Interviewer: What surface of the target does this nanobody cover?

Designer: A patch of short strands and loops on the methylmalonyl-CoA carboxyltransferase 1.3S subunit from Rothia, where exposed backbone lies among charged and hydrophobic side chains. All structures and outcomes here are computed rather than measured, so real binding may differ.

Interviewer: The target sequence is: MPQNSNSPQHPNEHTLHSNQDDLGPTIVCAPFAGYLTLLVGQGEHVDAGQKLAIVEALKVETLVTARTHGRVGRITHTDGSYVTGGQLLLTIVPE

The starting nanobody, numbered sequentially rather than by an antibody scheme, is: QVQLQESGGGLVQAGGSLRLSCAASGFIASIYRVGWYRQAPGKEREFVAAIKSDGSIDYADSVKGRFTISRDNAKNTVYLQMNSLKPEDTAVYYCAANVEIRRGYHQYWGQGTQVTVSS

Predicted complex (target, then binder):
């Protein structure tokens, strides 16, 4: 399908609070079911590549890292809780 | 394993200051981030400040300009200097250390220290 590029270019003239335009929060989900360890707090700034959480199942653990920079928004689970694969863990809100 | 002990909490009048300490012991060489968090009764625990091993620092917006995080590597201690305290800062304050080792990633918590700010 062709890209609909009728949207204006988004130059660095976003002097208004523009995080509501086309740039919604980045959603961070559990890669599989397991126990959650949170490595960041709600409201904390994060850079791309920053370690956000560990999900641990039996003898396997996976590090969940930030794909974008921003500020940690809602954290939807408590530390140590069980999560399922694909489940929302937290958001990263553009600043 | 890493053990953390917070200290320095107490009762202070609004406008006052306190300095919290987070002393680390055990396998401390692998700590890459120390964070301060706080939890008031009936509220979720919230992020306050963090310092990473590379020296980078971040603050929650609610404390910027009033709180300063710092580290003394000789004492393996991270400090939270809290100035211009408000009743809204009343909470149990916790420190947490994030550890990276060859066999995984871990987070360790202190037991917390109470800060009470009276008006």
């Amino acid at each position: 399908m062709p890209q609909n590029s009728n949207s204006p270019q988004h130059p660095n003239e976003h002097t208004l609070h523009s995080n509501q335009d086309d740039l919604g929060p980045t959603i961070v989900c559990a890669p599989f079911a397991g126990y959650l360890t949170l490595l960041v707090g709600q409201g904390e700034h994060v850079d791309a590549g920053q370690k956000l959480a560990i999900v641990e199942a039996l003898k396997v653990e996976t590090l969940v890292t930030a794909r974008t920079h921003g500020r940690v928004g809602r954290i939807t689970h408590t530390d140590g809780s069980y999560v399922t694969g694909g489940q929302l863990l937290l958001t990263i809100v553009p600043e | 394993q890493v053990q953390l002990q917070e200290s320095g909490g107490g009762l202070v009048q609004a406008g006052g200051s306190l300095r919290l300490s987070c002393a680390a012991s055990g396998f401390i060489a692998s700590i890459y981030r120390v964070g301060w968090y706080r939890q008031a009764p009936g509220k979720e625990r919230e992020f306050v400040a963090a310092i990473k091993s590379d020296g980078s620092i971040d603050y929650a917006d609610s404390v910027k300009g009033r709180f300063t995080i710092s580290r003394d590597n000789a004492k393996n201690t991270v400090y939270l200097q809290m100035n211009s305290l408000k009743p809204e800062d009343t909470a149990v304050y916790y420190c947490a250390a994030n550890v990276e080792i060859r066999r995984g990633y871990h987070q360790y918590w202190g037991q917390g220290t109470q800060v009470t700010v009276s008006s």

We'll call the best design so far the template. Which binds more strongly, the start or D58L?

Designer: The start, by a wide predicted margin. Binder Asp58 in CDR2 rests against target His45 and hydrogen bonds to its backbone. Leucine's side chain cannot make that bond, which may be why the variant has no reliable pose.

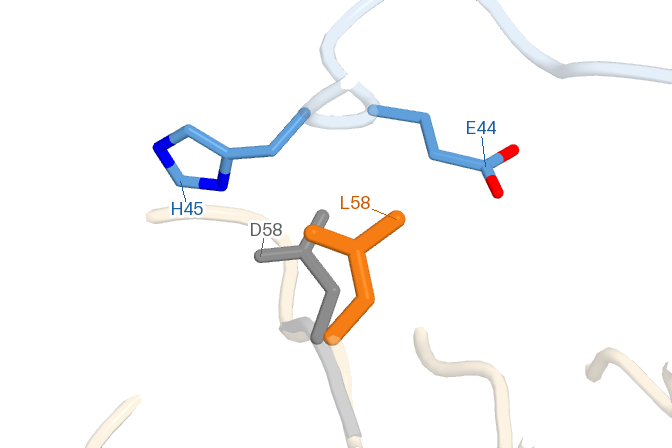
D58L laid onto the earlier pose, with the old side chain gray, the new one orange, and target Glu44 and His45 blue. Here and below, any dashes link polar atoms that lie close in one sampled model; only those that persist from model to model count as bonds in the text.

Interviewer: Is D58N positive, negative or null for affinity?

Designer: Negative, the prediction says. Asparagine keeps aspartate's size, yet the binder's placement becomes uncertain. Similar shape and polarity seem insufficient beside target His45.

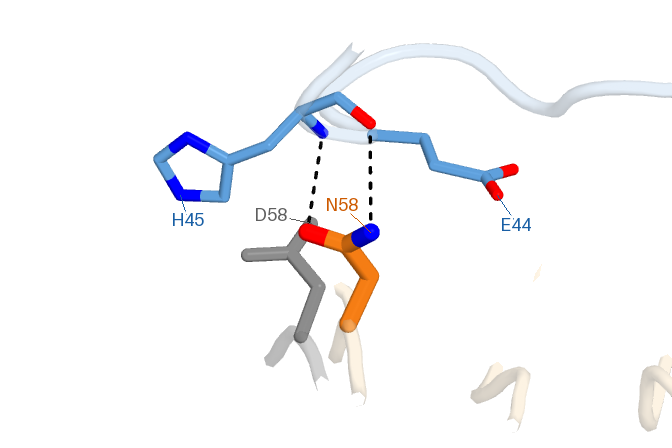
D58N beside target Glu44 and His45.

Interviewer: Would G104R make a poorer binder?

Designer: No, a better one in the model, and it becomes the template. This CDR3 position only grazes target Glu61 with either residue, and binder Glu100 loses its salt bridge to target Lys51. Attraction between arginine and glutamate may help, but the contacts don't explain the gain.

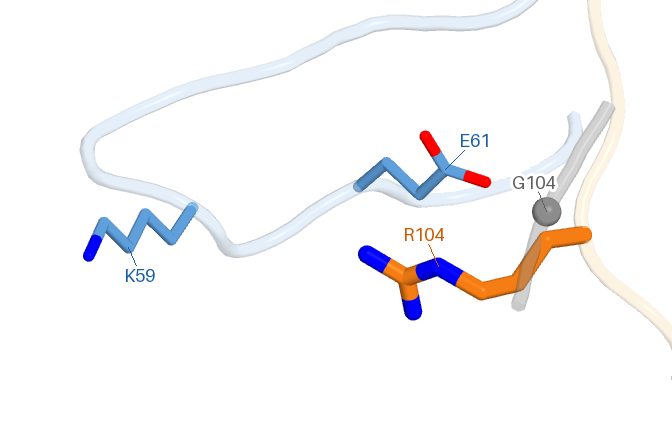
G104R with target Lys59 and Glu61.

Interviewer: Rank R33Y+E100R against the template.

Designer: The template is expected to bind far more strongly. Binder Arg33 in CDR1 bonds to the backbone of target Leu39 and pairs with target Glu44, while Glu100 in CDR3 brushes target Lys51. The variant has no dependable pose. Losing a salt bridge or bringing positive charges together could each contribute.

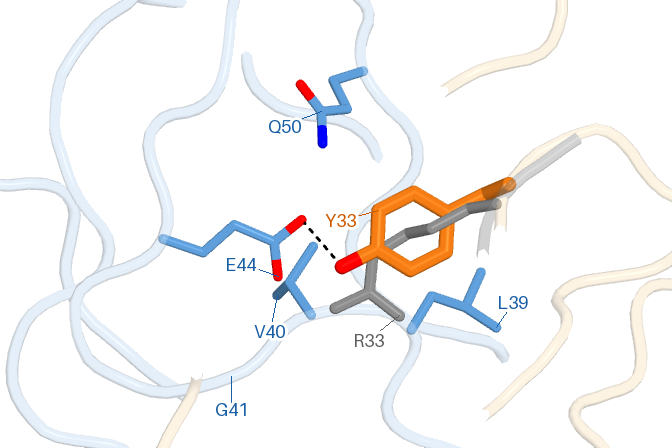
R33Y with target Leu39, Val40 and Glu44.

Interviewer: How do you rate Y105D?

Designer: Positive for predicted affinity, so it is kept. Tyrosine in CDR3 lies against target Lys51, Ile54 and Leu63, with a backbone hydrogen bond to target Glu61. Aspartate gives up that bond, keeps the packing and adds a salt bridge to Lys51. Binder Glu100 regains its own bridge to that lysine, and binder Gln107 meets target Thr37. Better charge pairing is a plausible reason.

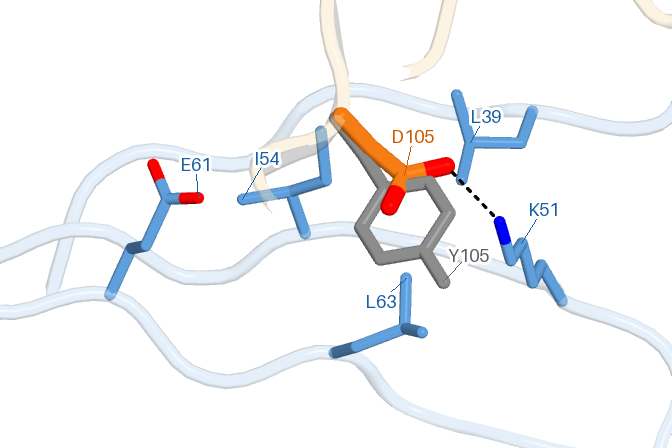
Y105D with target Lys51, Ile54 and Leu63.

Interviewer: Suppose N98F were present. Would binding suffer?

Designer: Yes, severely, as modelled. Asn98 in CDR3 touches target Leu39 and hydrogen bonds to its backbone. Phenylalanine is bulkier and has no polar group to offer, and no convincing pose emerges.

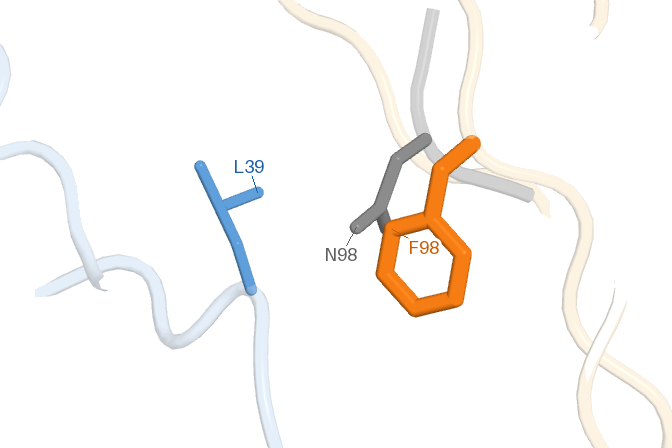
N98F beside target Leu39.

Interviewer: Which is stronger, A50H+Q107F or the template?

Designer: The template, by a large computed margin. Ala50 in CDR2 just reaches target Glu44, while Gln107 in CDR3 contacts target Thr37 and bonds to the backbone of target Leu38. With both rings added, the pose is uncertain. Crowding or the lost hydrogen bond could be responsible.

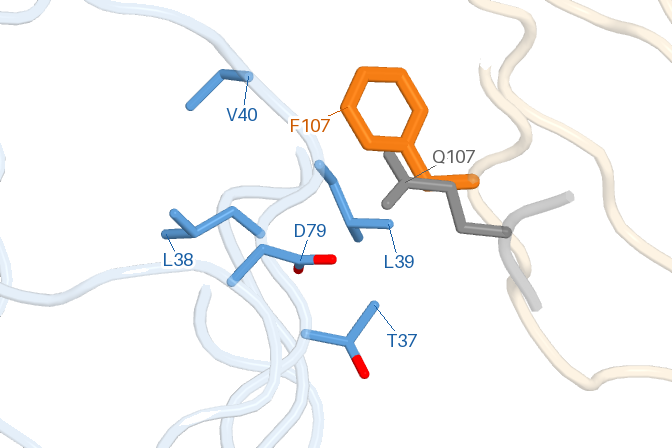
Q107F with target Thr37, Leu38 and Asp79.

Interviewer: Positive, negative or null for K52Y?

Designer: Strongly negative, by prediction. Lys52 in CDR2 hydrogen bonds to target Gln50, and the variant cannot be placed reliably. A rigid, neutral ring may be a poor substitute for a flexible amine here.

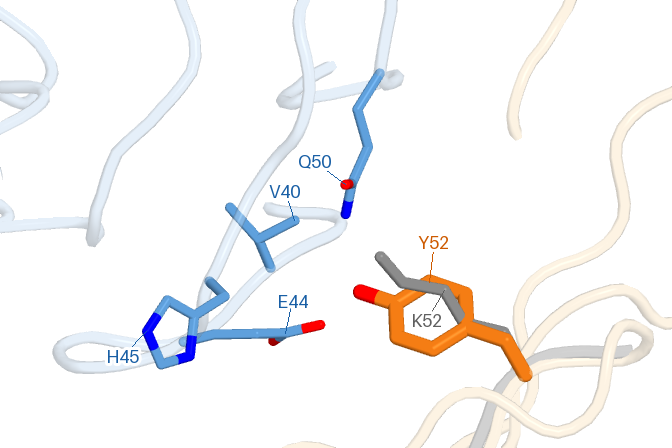
K52Y laid onto the earlier pose, with target Glu44, His45 and Gln50.

Interviewer: Would V34T+Q107K weaken the binder?

Designer: No, it is predicted to bind better, and both mutations join the template. Binder Lys107 keeps glutamine's contacts with target Thr37 and Leu38, and adds packing and a salt bridge with target Asp79. Position 34 in CDR1 has no steady target contact before or after. The bridge is suggestive, but neither mutation is tested alone.

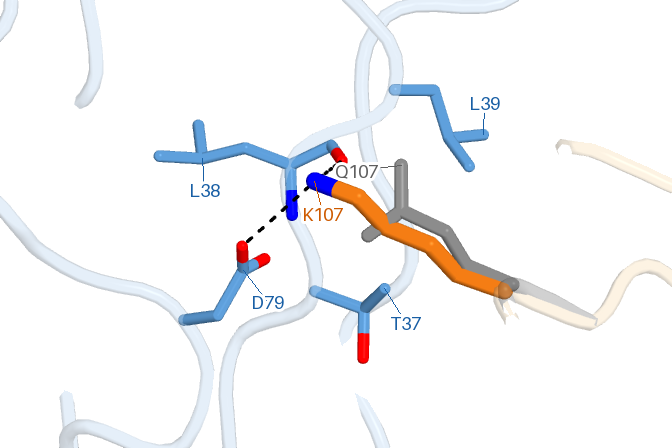
Q107K with target Thr37, Leu38 and Asp79.

Interviewer: How does N98F rank on this template?

Designer: Far below it in predicted binding. This time there is a pose: binder Phe98 touches target Leu39 without the backbone hydrogen bond. Framework Asp61 gains a salt bridge to target Arg71, but CDR3 loses packing against target Leu63 and Asp79.

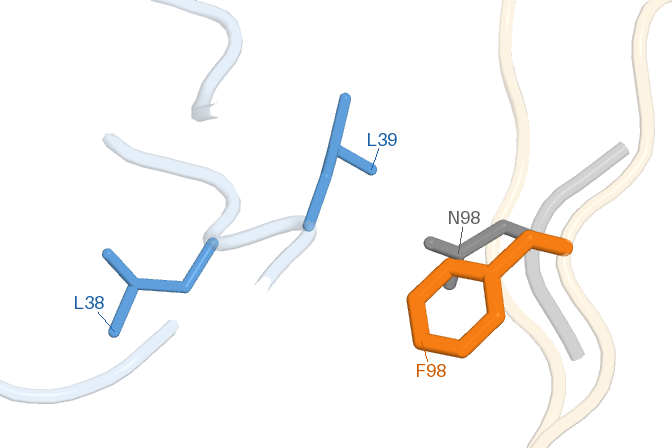
N98F with target Leu38 and Leu39.

Interviewer: Then rate R33K+N98F.

Designer: Most likely null, according to the model, so the template stays. Binder Lys33 keeps arginine's bonds to target Leu39 and Glu44 but loses contact with target Val40, and binder Phe98 still lacks its hydrogen bond. Binder Tyr59 and Asp61 both engage target Arg71. Lysine apparently offsets the phenylalanine penalty, perhaps by letting the binder settle differently.

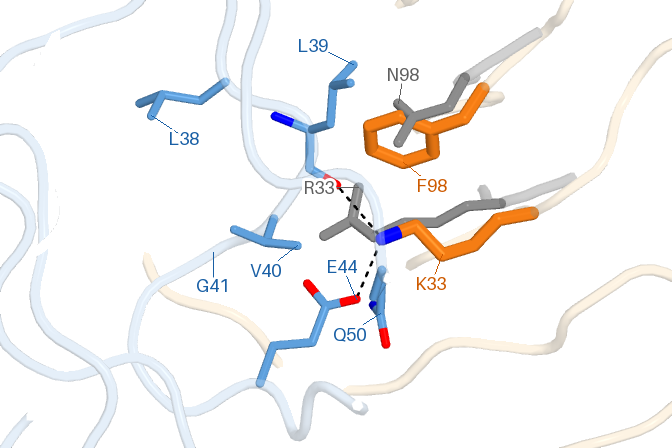
R33K+N98F with target Leu39, Val40 and Glu44.

Interviewer: With D105M, would it be a poorer binder?

Designer: Yes, a poorer one is expected. Methionine still touches target Lys51 and Ile54, but loses the salt bridge and the contact with target Leu63. Binder Asn98 also stops packing against target Leu39. Hydrophobicity alone seems insufficient here.

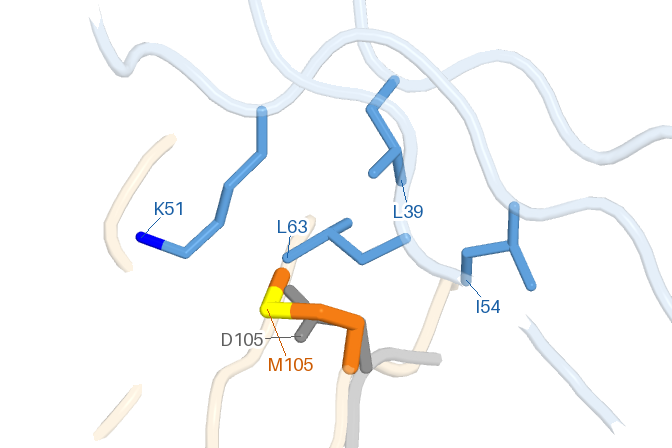
D105M with target Lys51, Ile54 and Leu63.

Interviewer: Rank K107L against the template.

Designer: The template is far stronger in the prediction. Leucine loses the links to target Thr37, Leu38 and Asp79 and meets target Leu39 instead. The pose shifts: framework Tyr37 reaches target Gly41 and Glu44, while binder Tyr32, Arg33 and Phe47 each lose a contact. Lysine's polar bonds may help hold the binder in register.

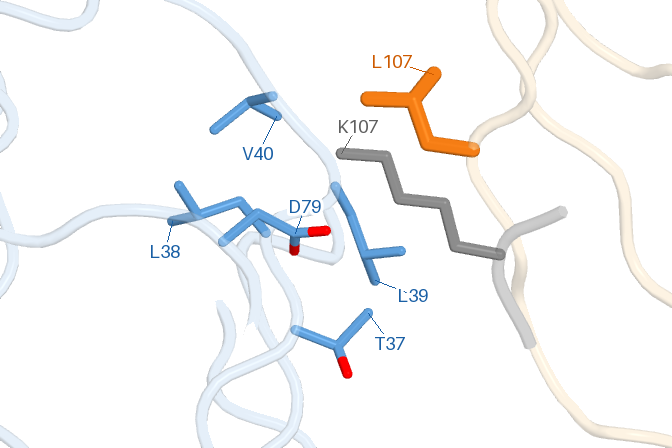
K107L with target Leu38, Leu39 and Asp79.

Interviewer: What is your rating for Y32F+R33K?

Designer: Strongly negative for modelled affinity. Tyr32 in CDR1 leans on target Lys51, which phenylalanine hardly reaches. Binder Lys33 keeps its polar bonds, and new ones form elsewhere to target Gln42 and Arg71, but packing on target Leu39, Val40 and Glu44 thins. The tyrosine hydroxyl may matter, though this pair cannot establish that.

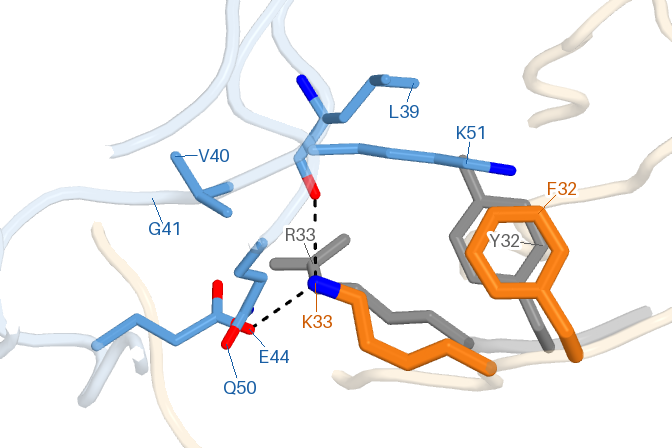
Y32F+R33K with target Leu39, Glu44 and Lys51.

Interviewer: Suppose it carried D58T+N98F. Poorer?

Designer: Yes, much poorer, as computed. Binder Thr58 and Phe98 still touch target His45 and Leu39 respectively, but both hydrogen bonds to the backbone are gone, and CDR3 packing loosens. New bonds to target Glu44 and Asp47 apparently don't compensate. N98F alone does badly, so threonine's share is unclear.

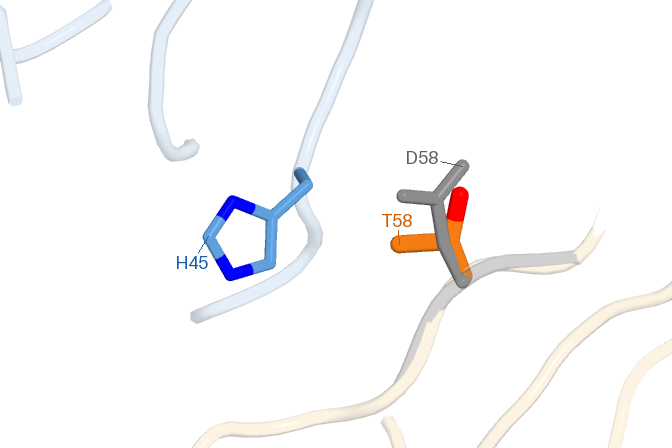
D58T beside target His45, with the old binder laid onto the new pose.

Interviewer: Which binds more strongly, R33K+D58N or the template?

Designer: The template, the model suggests. Binder Asn58 keeps the bond to target His45 and removes a negative charge near target Glu44, while binder Lys33 keeps its polar bonds. However, packing is lost at target Leu39, Val40, Leu63 and Asp79, which may outweigh any relief from repulsion.

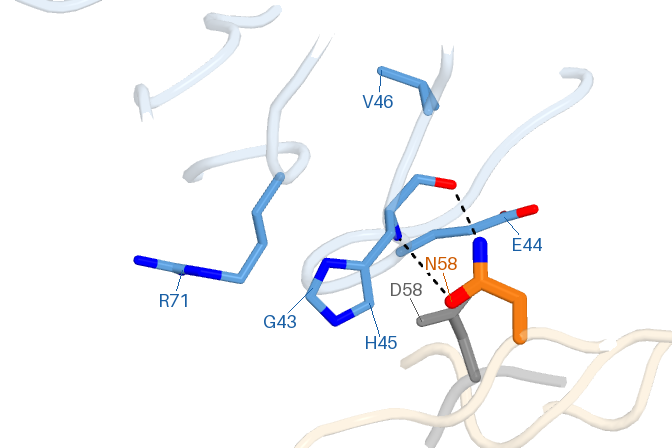
D58N with target Glu44, His45 and Arg71.

Interviewer: Is A50S+D58S positive, negative or null?

Designer: Positive in the prediction, and both are carried forward. Binder Ser50 hydrogen bonds to target Glu44, which alanine only skims. Binder Ser58 keeps the bond to the backbone of target His45 without putting a like charge beside Glu44, and binder Lys52 gains a salt bridge to target Asp47. Small hydroxyl side chains seem to suit this acidic spot, though the credit belongs to the pair.

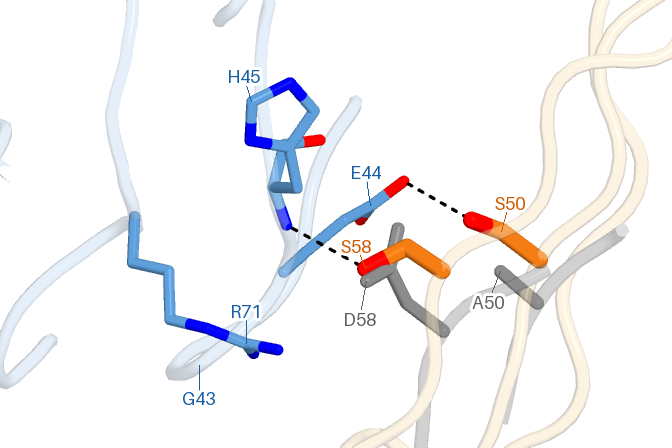
A50S+D58S with target Glu44 and His45.

Interviewer: Would D105Y make it a poorer binder?

Designer: No, it is expected to be about as good, and aspartate stays. Tyrosine covers target Lys51, Ile54 and Leu63 and restores the backbone bond to target Glu61, while both salt bridges to Lys51 disappear. On this template the two arrangements seem to balance.

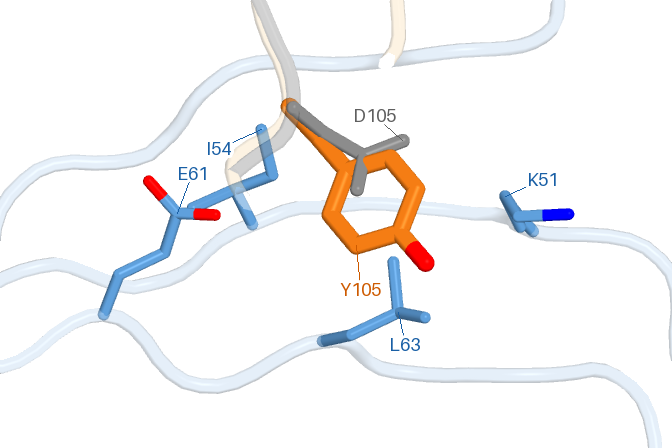
D105Y with target Lys51, Ile54, Glu61 and Leu63.

Interviewer: How does S50A+D105L rank?

Designer: Below the template in predicted strength. Binder Ala50 gives up the hydrogen bond to target Glu44, and binder Leu105 keeps the packing but loses the bridge to target Lys51. Either loss could account for it.

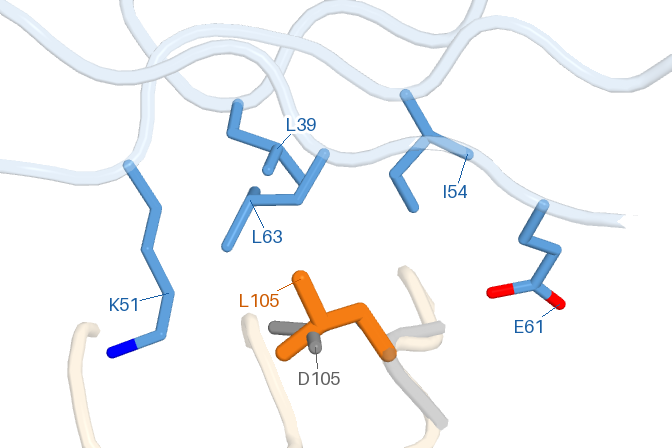
D105L with target Lys51, Ile54 and Leu63.

Interviewer: Which design is best overall?

Designer: V34T+A50S+D58S+G104R+Y105D+Q107K, which has a confidently modelled interface and is predicted to bind far better than the start. Its sequence is: QVQLQESGGGLVQAGGSLRLSCAASGFIASIYRTGWYRQAPGKEREFVASIKSDGSISYADSVKGRFTISRDNAKNTVYLQMNSLKPEDTAVYYCAANVEIRRRDHKYWGQGTQVTVSS

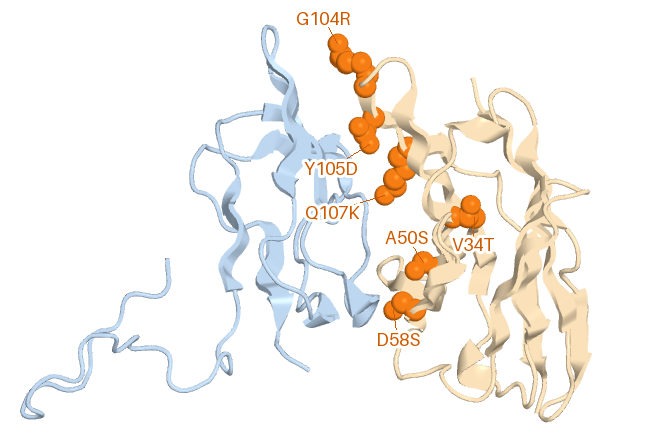
The final complex, with the target pale blue, the binder pale orange and side chains that differ from the start as orange spheres.

Interviewer: So what does this target want from a binder?

Designer: The predictions favor polar side chains that reach its exposed backbone: binder Arg33 and Asn98 to target Leu39, Ser58 to target His45, and Lys107 to target Leu38. They also favor matched charges. Binder Arg33, Lys52, Arg104 and Lys107 pair with target Glu44, Asp47, Glu61 and Asp79 respectively, binder Glu100 and Asp105 share target Lys51, and binder Asp61 meets target Arg71.

Near target Glu44, they favor serines together at binder positions 50 and 58. Binder Tyr32 and Phe47 supply aromatic packing, and position 105 accepts aspartate or tyrosine in the final setting. They generally disfavor trading a polar contact for a hydrophobic or aromatic side chain, especially at binder positions 52, 58, 98 and 107, although a second mutation can offset the cost, as R33K does for N98F.